Q: The target is a bacterial Trm112 family protein: MHTKDLFYASLICPITRMPLKLMSQDQVQAINDKINHRAIVTLQKQTVTEIFTNGLTTEDGRYFYRIDDDIPILLPDEAMMES

The starting minibinder is: SEEERRRRRVRRLLRRIIAQFENMAEYYRENYGGDSEAARELYDIFRKGARALEGLARRLESSDEPAEELEREALKAYNDYEPEIAEAAERLAQ

In silico complex, binder last:
């Protein structure tokens, strides 16, 4: 297991305190498709309009967090969810 | 101005890393209570990292140091902590 993968596996969702896992590219594409159809919102119900290339999700798939320049954006205000 | 734009970018970067590390430190402190050596190590690493990045945030606000240099230091610190965290996480899983 690569160092980066081990690091991501140590991370916890700031909202639910569930473990996070790296999203597959199929998962990222599925969420990006929903972003393009305005079906993804922040916790404050603001529509997400910017697609992303890598992300983390909870085991139950309820929350998504983008990884920007290898840095996970683990802020509750920037959490994404299906509307 | 360009420097003001860079400073806002670096402020956002530091906020994101600090929040991540604080969240993780609190998680390991609460969920293991010090009963696991590996979990205590993760707590210590995340806490140390958060304090180091908080130091950079204070420098960003209190000095004339270029934002680009502070950004470089923040990214280097983040990258230096990743392997330490990965190793401790691996030990915790064993």

A: All structures and binding effects here are predictions from a model, not experimental findings.

Q: Is lysine in place of binder Met24, with leucine in place of Ala89, a predicted upgrade over the starting template?

A: No, it's a large predicted downgrade. Met24, on helix 1, rests against target Leu11 and Ile12, while Ala89, on helix 3, grazes target Leu6 and Ser10. The variant cannot be placed reliably, but a charge beside those hydrophobic residues is a plausible cause.

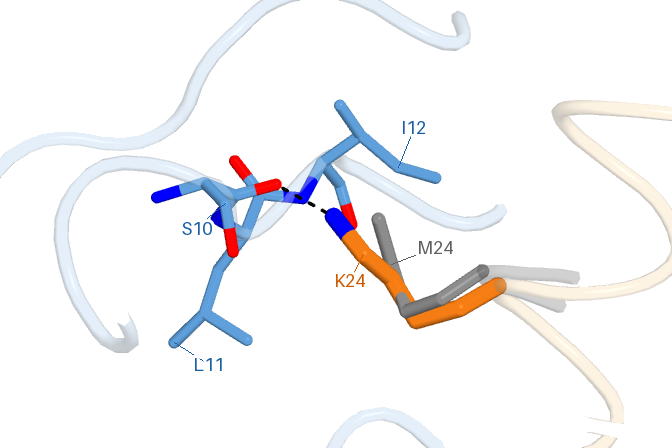
Lysine in place of Met24 near target Ser10, Leu11 and Ile12, with the old side chain gray, the new one orange and target residues blue. These views use one predicted model apiece and draw its polar contacts as dashes; the discussion ignores those that don't recur across predictions.

Q: Is lysine in place of Gln20, with threonine in place of Glu30, neutral for binding?

A: No, it's predicted to be very detrimental. On helix 1, Gln20 contacts target Leu11 and Leu74 and hydrogen-bonds to the Pro72 backbone, while Glu30 pairs with target Arg17. The new binding mode is uncertain; burying lysine or removing the salt bridge could be responsible.

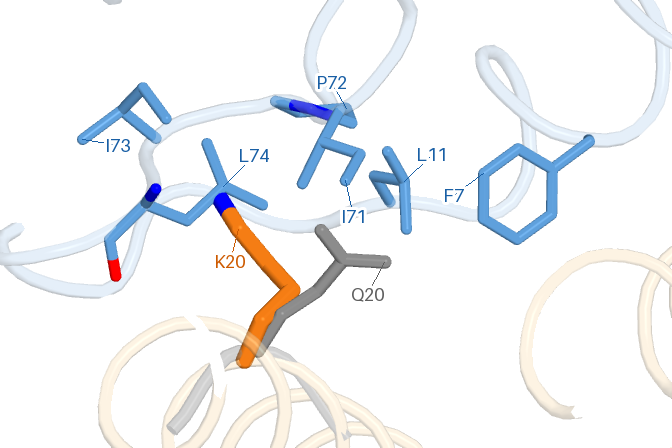
Lysine in place of Gln20, overlaid on the template's pose near target Leu11, Pro72 and Leu74.

Q: Say what alanine in place of Glu30 and asparagine in place of Tyr78 do to the interaction.

A: They loosen it in the model, leaving no dependable pose. Alanine cannot form a salt bridge, and asparagine probably cannot cover target Phe7 and Ile71 as Tyr78 does from helix 3.

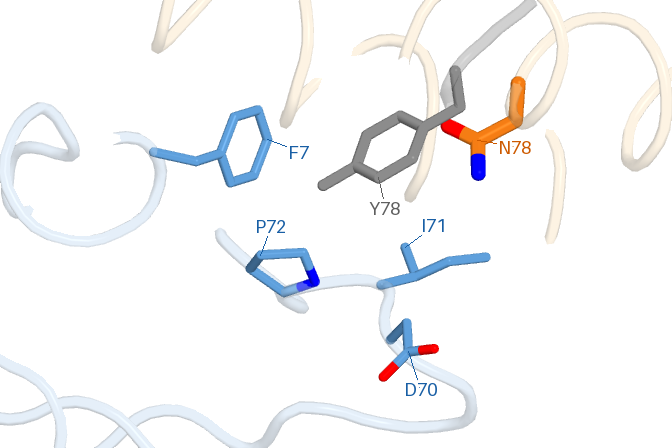
Asparagine in place of Tyr78, near target Phe7 and Ile71.

Q: Are valine in place of Gln20, histidine in place of Tyr27 and threonine in place of Glu82 an upgrade?

A: Yes, a large predicted upgrade, and this becomes the template. Val20 gives up the backbone hydrogen bond but sits against target Pro72 and Leu74, a nonpolar patch that plausibly suits it. His27 keeps the contact with target Ile12. Thr82, on helix 3, still touches target Lys4 and Phe7, without the salt bridge. Binder Arg15 and Ala19 also reach target Leu75. No single substitution can take the credit.

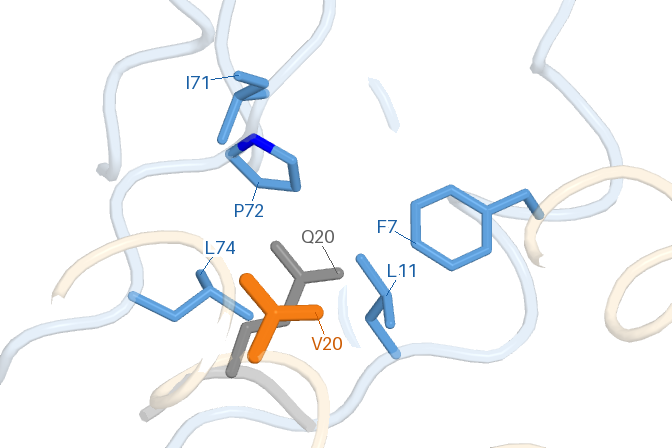
Valine in place of Gln20, near target Pro72 and Leu74.

Q: Are tyrosines in place of Leu13 and Arg15, with asparagine in place of Ala89, neutral?

A: No, they're highly detrimental in the prediction. Tyr13, on helix 1, and Asn89 make fuller contact with target Ile71 and Ser10, respectively. Tyr15 stays on target Leu75 but loses arginine's salt bridge to target Glu78. That loss, or crowding by the rings, may outweigh the added contact.

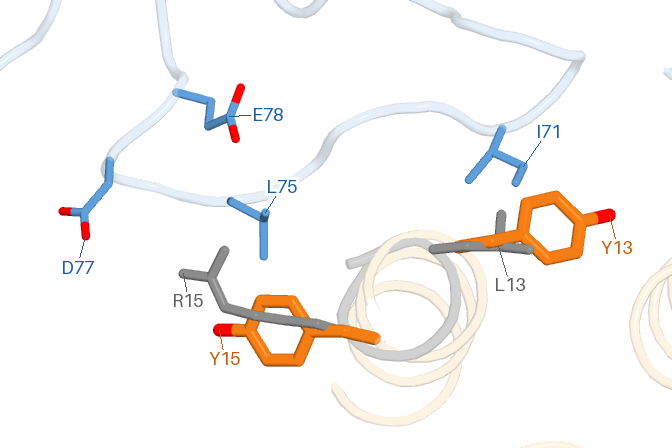
Tyrosines in place of Leu13 and Arg15, near target Ile71, Leu75 and Glu78.

Q: Say what histidine in place of Met24 and arginine in place of Tyr78 do.

A: They greatly loosen the modelled interaction. His24 keeps methionine's partners and adds a hydrogen bond to the target's Ile12 backbone, while binder Asn23 loses its own. Arg78 holds target Asp70 but abandons Lys4, Phe7 and Ile71, suggesting that polar bonds cannot replace the ring's packing.

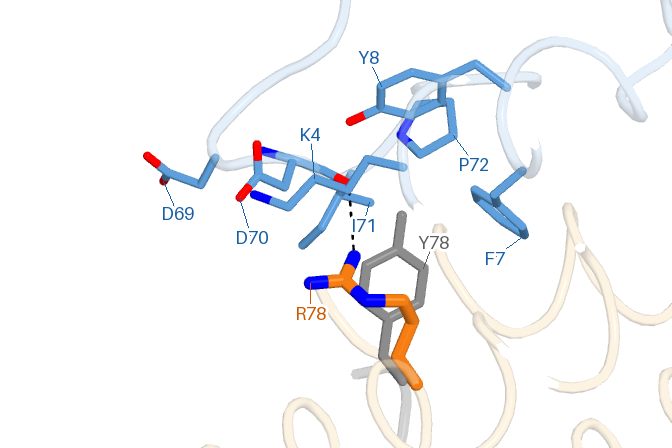
Arginine in place of Tyr78, near target Phe7, Asp70 and Ile71.

Q: Is leucine in place of Met24, with lysines in place of Tyr28 and Ala86, an upgrade?

A: No, it's a predicted downgrade. Leu24 shifts from target Ile12 toward Phe7 and Ser10, and Lys28, like the tyrosine, only brushes target Ser10. On helix 3, Lys86 meets target Thr3 instead of Leu6. Binder Val20 also leaves target Leu74, so the hydrophobic fit may be disturbed.

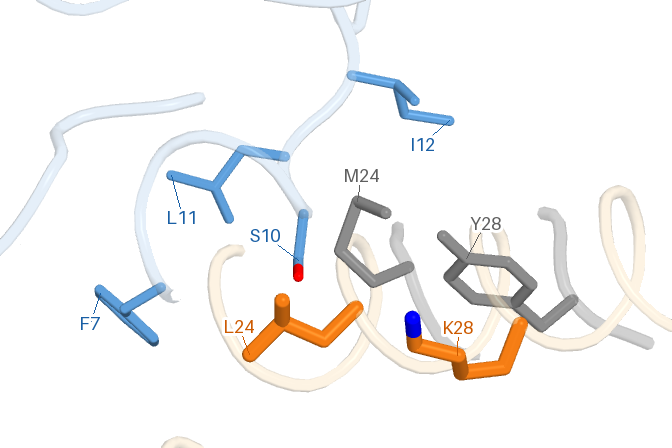
Leucine in place of Met24 and lysine in place of Tyr28, near target Ser10, Leu11 and Ile12.

Q: Are leucine in place of Ile85, glutamate in place of Ala86 and alanine in place of Glu90 neutral?

A: Yes, neutral by prediction. Along helix 3, Leu85 keeps the contact with target Phe7, and Ala90 loses only a glancing one. Glu86 extends beyond target Leu6 to Lys4 and Phe7, hydrogen-bonding to the latter's backbone, with no net benefit.

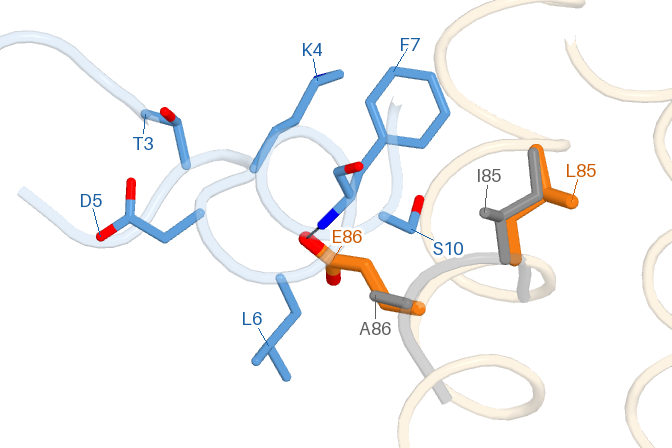
Glutamate in place of Ala86 and leucine in place of Ile85, near target Leu6 and Phe7.

Q: Say what leucine in place of Arg16 and tyrosine in place of Phe21 do.

A: Nothing notable; the predicted interaction holds. On helix 1, Leu16 keeps target Ile73 and trades the salt bridge to target Glu78 for Ile71 and Leu75. That packing may also offset binder Arg15 losing its contacts. Tyr21 drops a marginal contact with target Phe7.

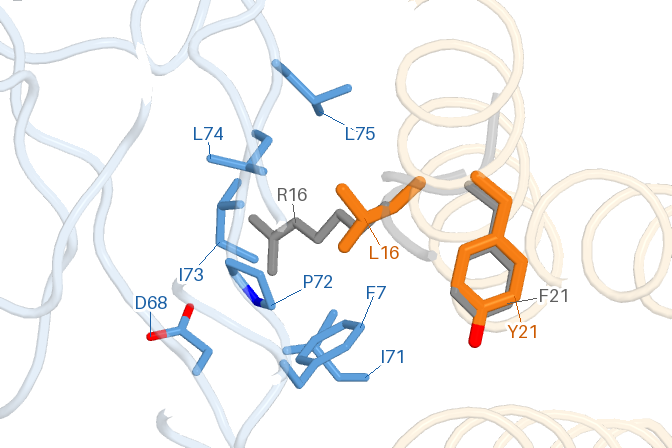
Leucine in place of Arg16 and tyrosine in place of Phe21, near target Phe7, Ile73 and Leu75.

Q: Are serine in place of Met24, phenylalanine in place of Tyr78 and leucine in place of Ala89 an upgrade?

A: No, it's a sideways move in the model. Phe78 loses the hydrogen bond to the target's Asp70 backbone but still covers Phe7 and Ile71. Little Ser24 makes only faint contact, while Leu89 settles on target Leu6, Ala9 and Ser10, perhaps compensating. Methionine is therefore dispensable in this combination.

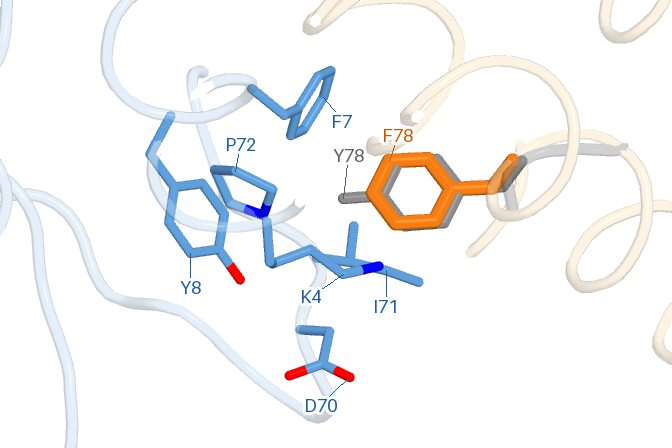
Phenylalanine in place of Tyr78, near target Phe7, Asp70 and Ile71.

Q: Are aspartate in place of Glu26, leucine in place of Ile85 and valine in place of Ala86 neutral?

A: No, they're predicted to be detrimental. Asp26, on helix 1, gains a salt bridge to target Arg17, and Val86 adds target Thr3 and Phe7. However, Leu85 leaves target Phe7 and binder Val20 leaves target Leu74. The branched valine may shift how the binder sits.

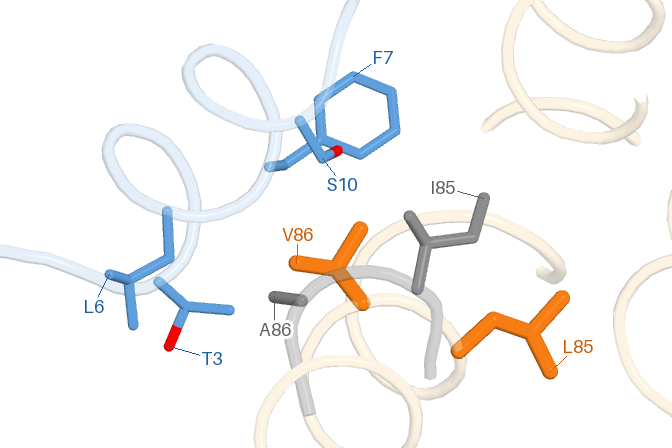
Valine in place of Ala86 and leucine in place of Ile85, near target Thr3, Leu6 and Phe7.

Q: Say what tyrosine in place of Phe46 and valine in place of Ala52 do.

A: They tighten the predicted interaction, and both carry forward into the template. Both lie on helix 2: Tyr46 meets target Phe7 as phenylalanine does, and position 52 has no lasting target contact either way. Binder Arg15 gains a salt bridge to target Asp77, but the substituted residues' own contacts don't explain the improvement.

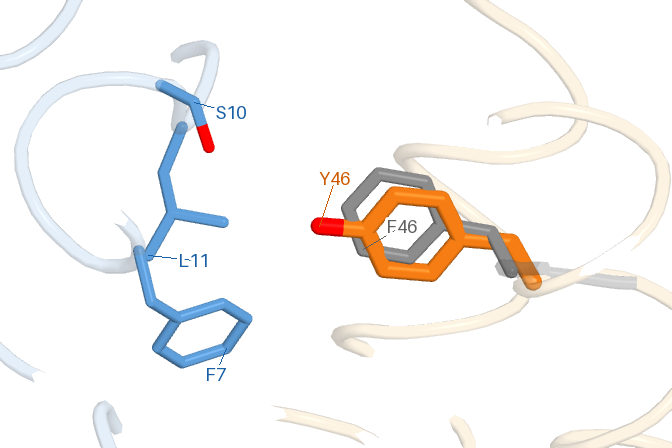
Tyrosine in place of Phe46, near target Phe7.

Q: Are lysine in place of Arg15, threonine in place of Val20 and leucine in place of Ile45 an upgrade?

A: No, a computed downgrade. Lys15 retains the charge yet loses target Leu75 and Asp77. Thr20 hydrogen-bonds to the target's Pro72 backbone and still touches Leu74, but its hydroxyl may suit this patch less than valine's methyl. Position 45, on helix 2, stays off the interface.

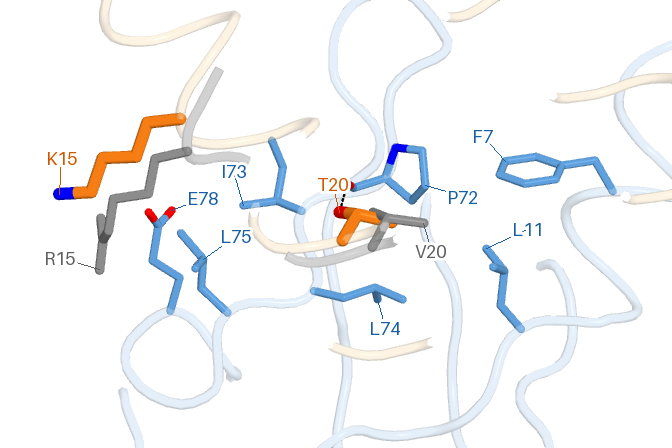
Threonine in place of Val20 and lysine in place of Arg15, near target Pro72, Leu74 and Leu75.

Q: Are aspartate in place of Glu30, arginine in place of Tyr78 and isoleucine in place of Thr82 neutral?

A: No, the model finds them detrimental. The shorter Asp30 misses target Arg17, and Ile82 keeps target Phe7 but loses Lys4. Arg78 retains only the backbone bond to target Asp70, again pointing to the missing ring.

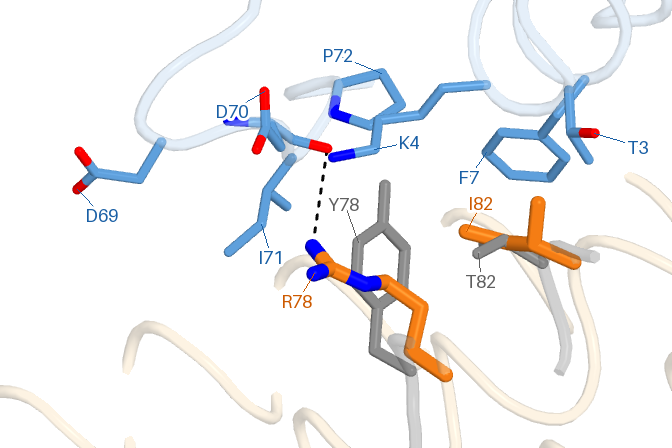
Arginine in place of Tyr78 and isoleucine in place of Thr82, near target Lys4, Phe7 and Asp70.

Q: Say what histidine in place of Arg16, phenylalanine in place of Tyr78 and valine in place of Thr82 do.

A: Nothing notable; the modelled interaction holds. His16 stays on target Ile73 without the salt bridge, Phe78 still covers target Phe7 and Ile71, and Val82 keeps threonine's partners. Shape seems to matter more here than the lost charge and hydroxyls.

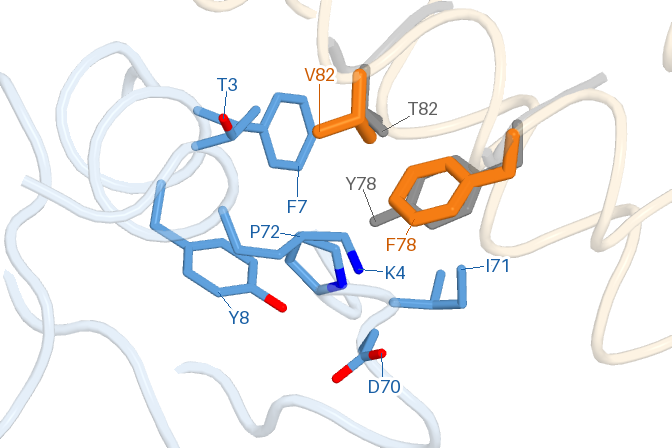
Phenylalanine in place of Tyr78 and valine in place of Thr82, near target Lys4, Phe7 and Ile71.

Q: Are threonine in place of Val20, aspartate in place of Asn79 and isoleucine in place of Ala86 an upgrade?

A: No, a steep predicted downgrade. Thr20 exchanges packing on target Pro72 and Leu74 for a backbone hydrogen bond. On helix 3, Asp79 turns a hydrogen bond with target Lys4 into a salt bridge, and Ile86 adds target Phe7. Lost packing at 20 and branching at 86 are both suspects.

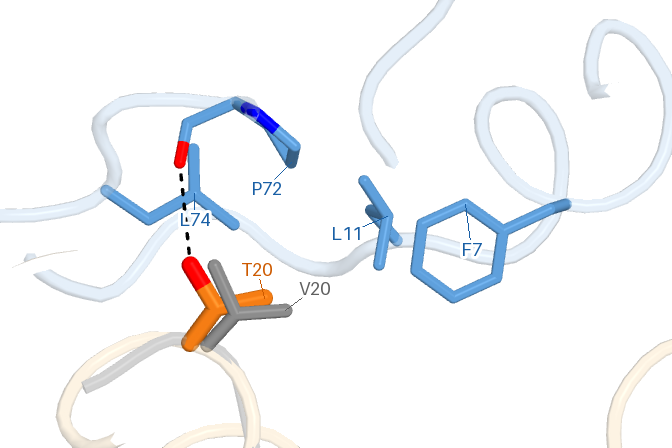
Threonine in place of Val20, near target Pro72 and Leu74.

Q: Are methionine in place of Ile17 and isoleucine in place of Ala86 neutral?

A: No, they're expected to be detrimental. Met17, on helix 1, keeps target Ile71, and Ile86 adds target Thr3. However, binder Tyr78 loses target Asp70 and binder Thr82 loses target Lys4, as though isoleucine nudges helix 3 aside.

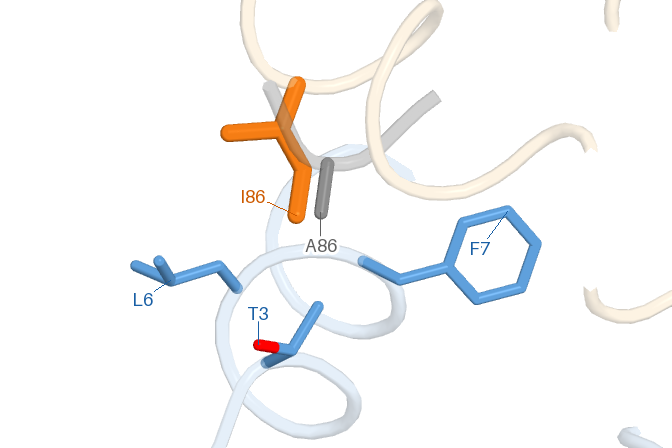
Isoleucine in place of Ala86, near target Thr3 and Leu6.

Q: Say what phenylalanine in place of Asn23 and leucine in place of Ile85 do.

A: Nothing notable; predicted binding holds. On helix 1, Phe23 trades the hydrogen bond to the target's Ile12 backbone for broader packing on Ile12, Cys13, Pro14 and Arg17, perhaps an even exchange. Leu85 stays on target Phe7, while binder Arg15 loses its contacts.

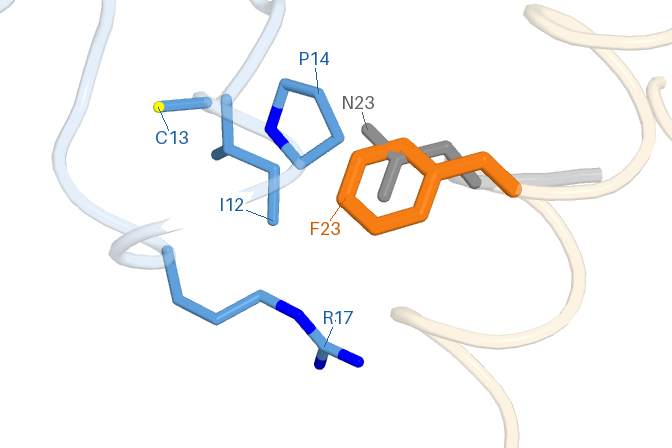
Phenylalanine in place of Asn23, near target Ile12, Pro14 and Arg17.

Q: Which design comes out best?

A: The template carrying Val20, His27, Tyr46, Val52 and Thr82, with a confident modelled interface and predicted binding far above the start: SEEERRRRRVRRLLRRIIAVFENMAEHYRENYGGDSEAARELYDIYRKGARVLEGLARRLESSDEPAEELEREALKAYNDYTPEIAEAAERLAQ

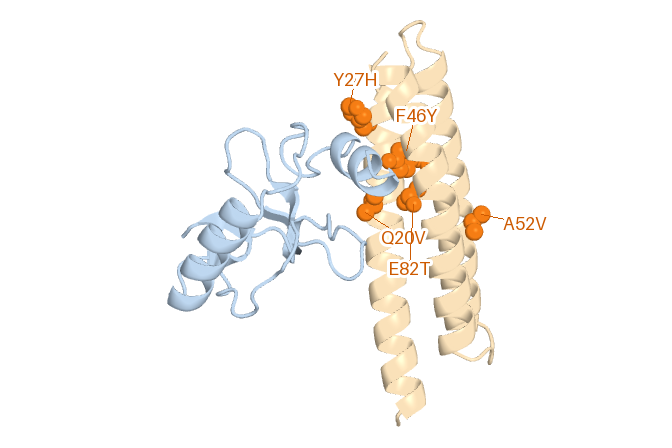
The final complex, with the target pale blue, the binder pale orange and side chains that differ from the start as orange spheres.

Q: What does this target want from a binder?

A: The predictions favor hydrophobic coverage, although the substitutions come in groups, so individual preferences are inferences. Binder position 78 wants an aromatic ring over target Phe7 and Ile71, and position 20 a compact nonpolar side chain against target Pro72 and Leu74. Tyr46, Thr82 and Ile85 also surround target Phe7, while Met24 and His27 cover target Ile12. At the edges, the predictions favor keeping binder Arg15 near target Leu75 and Asp77, and binder Glu30 within reach of target Arg17. Positions 16 and 23 are more tolerant.

They disfavor lysine or threonine at 20, lysine or histidine at 24, arginine or asparagine at 78, and valine, isoleucine or lysine at 86. An extra hydrogen bond or salt bridge seems a poor trade when it costs hydrophobic packing.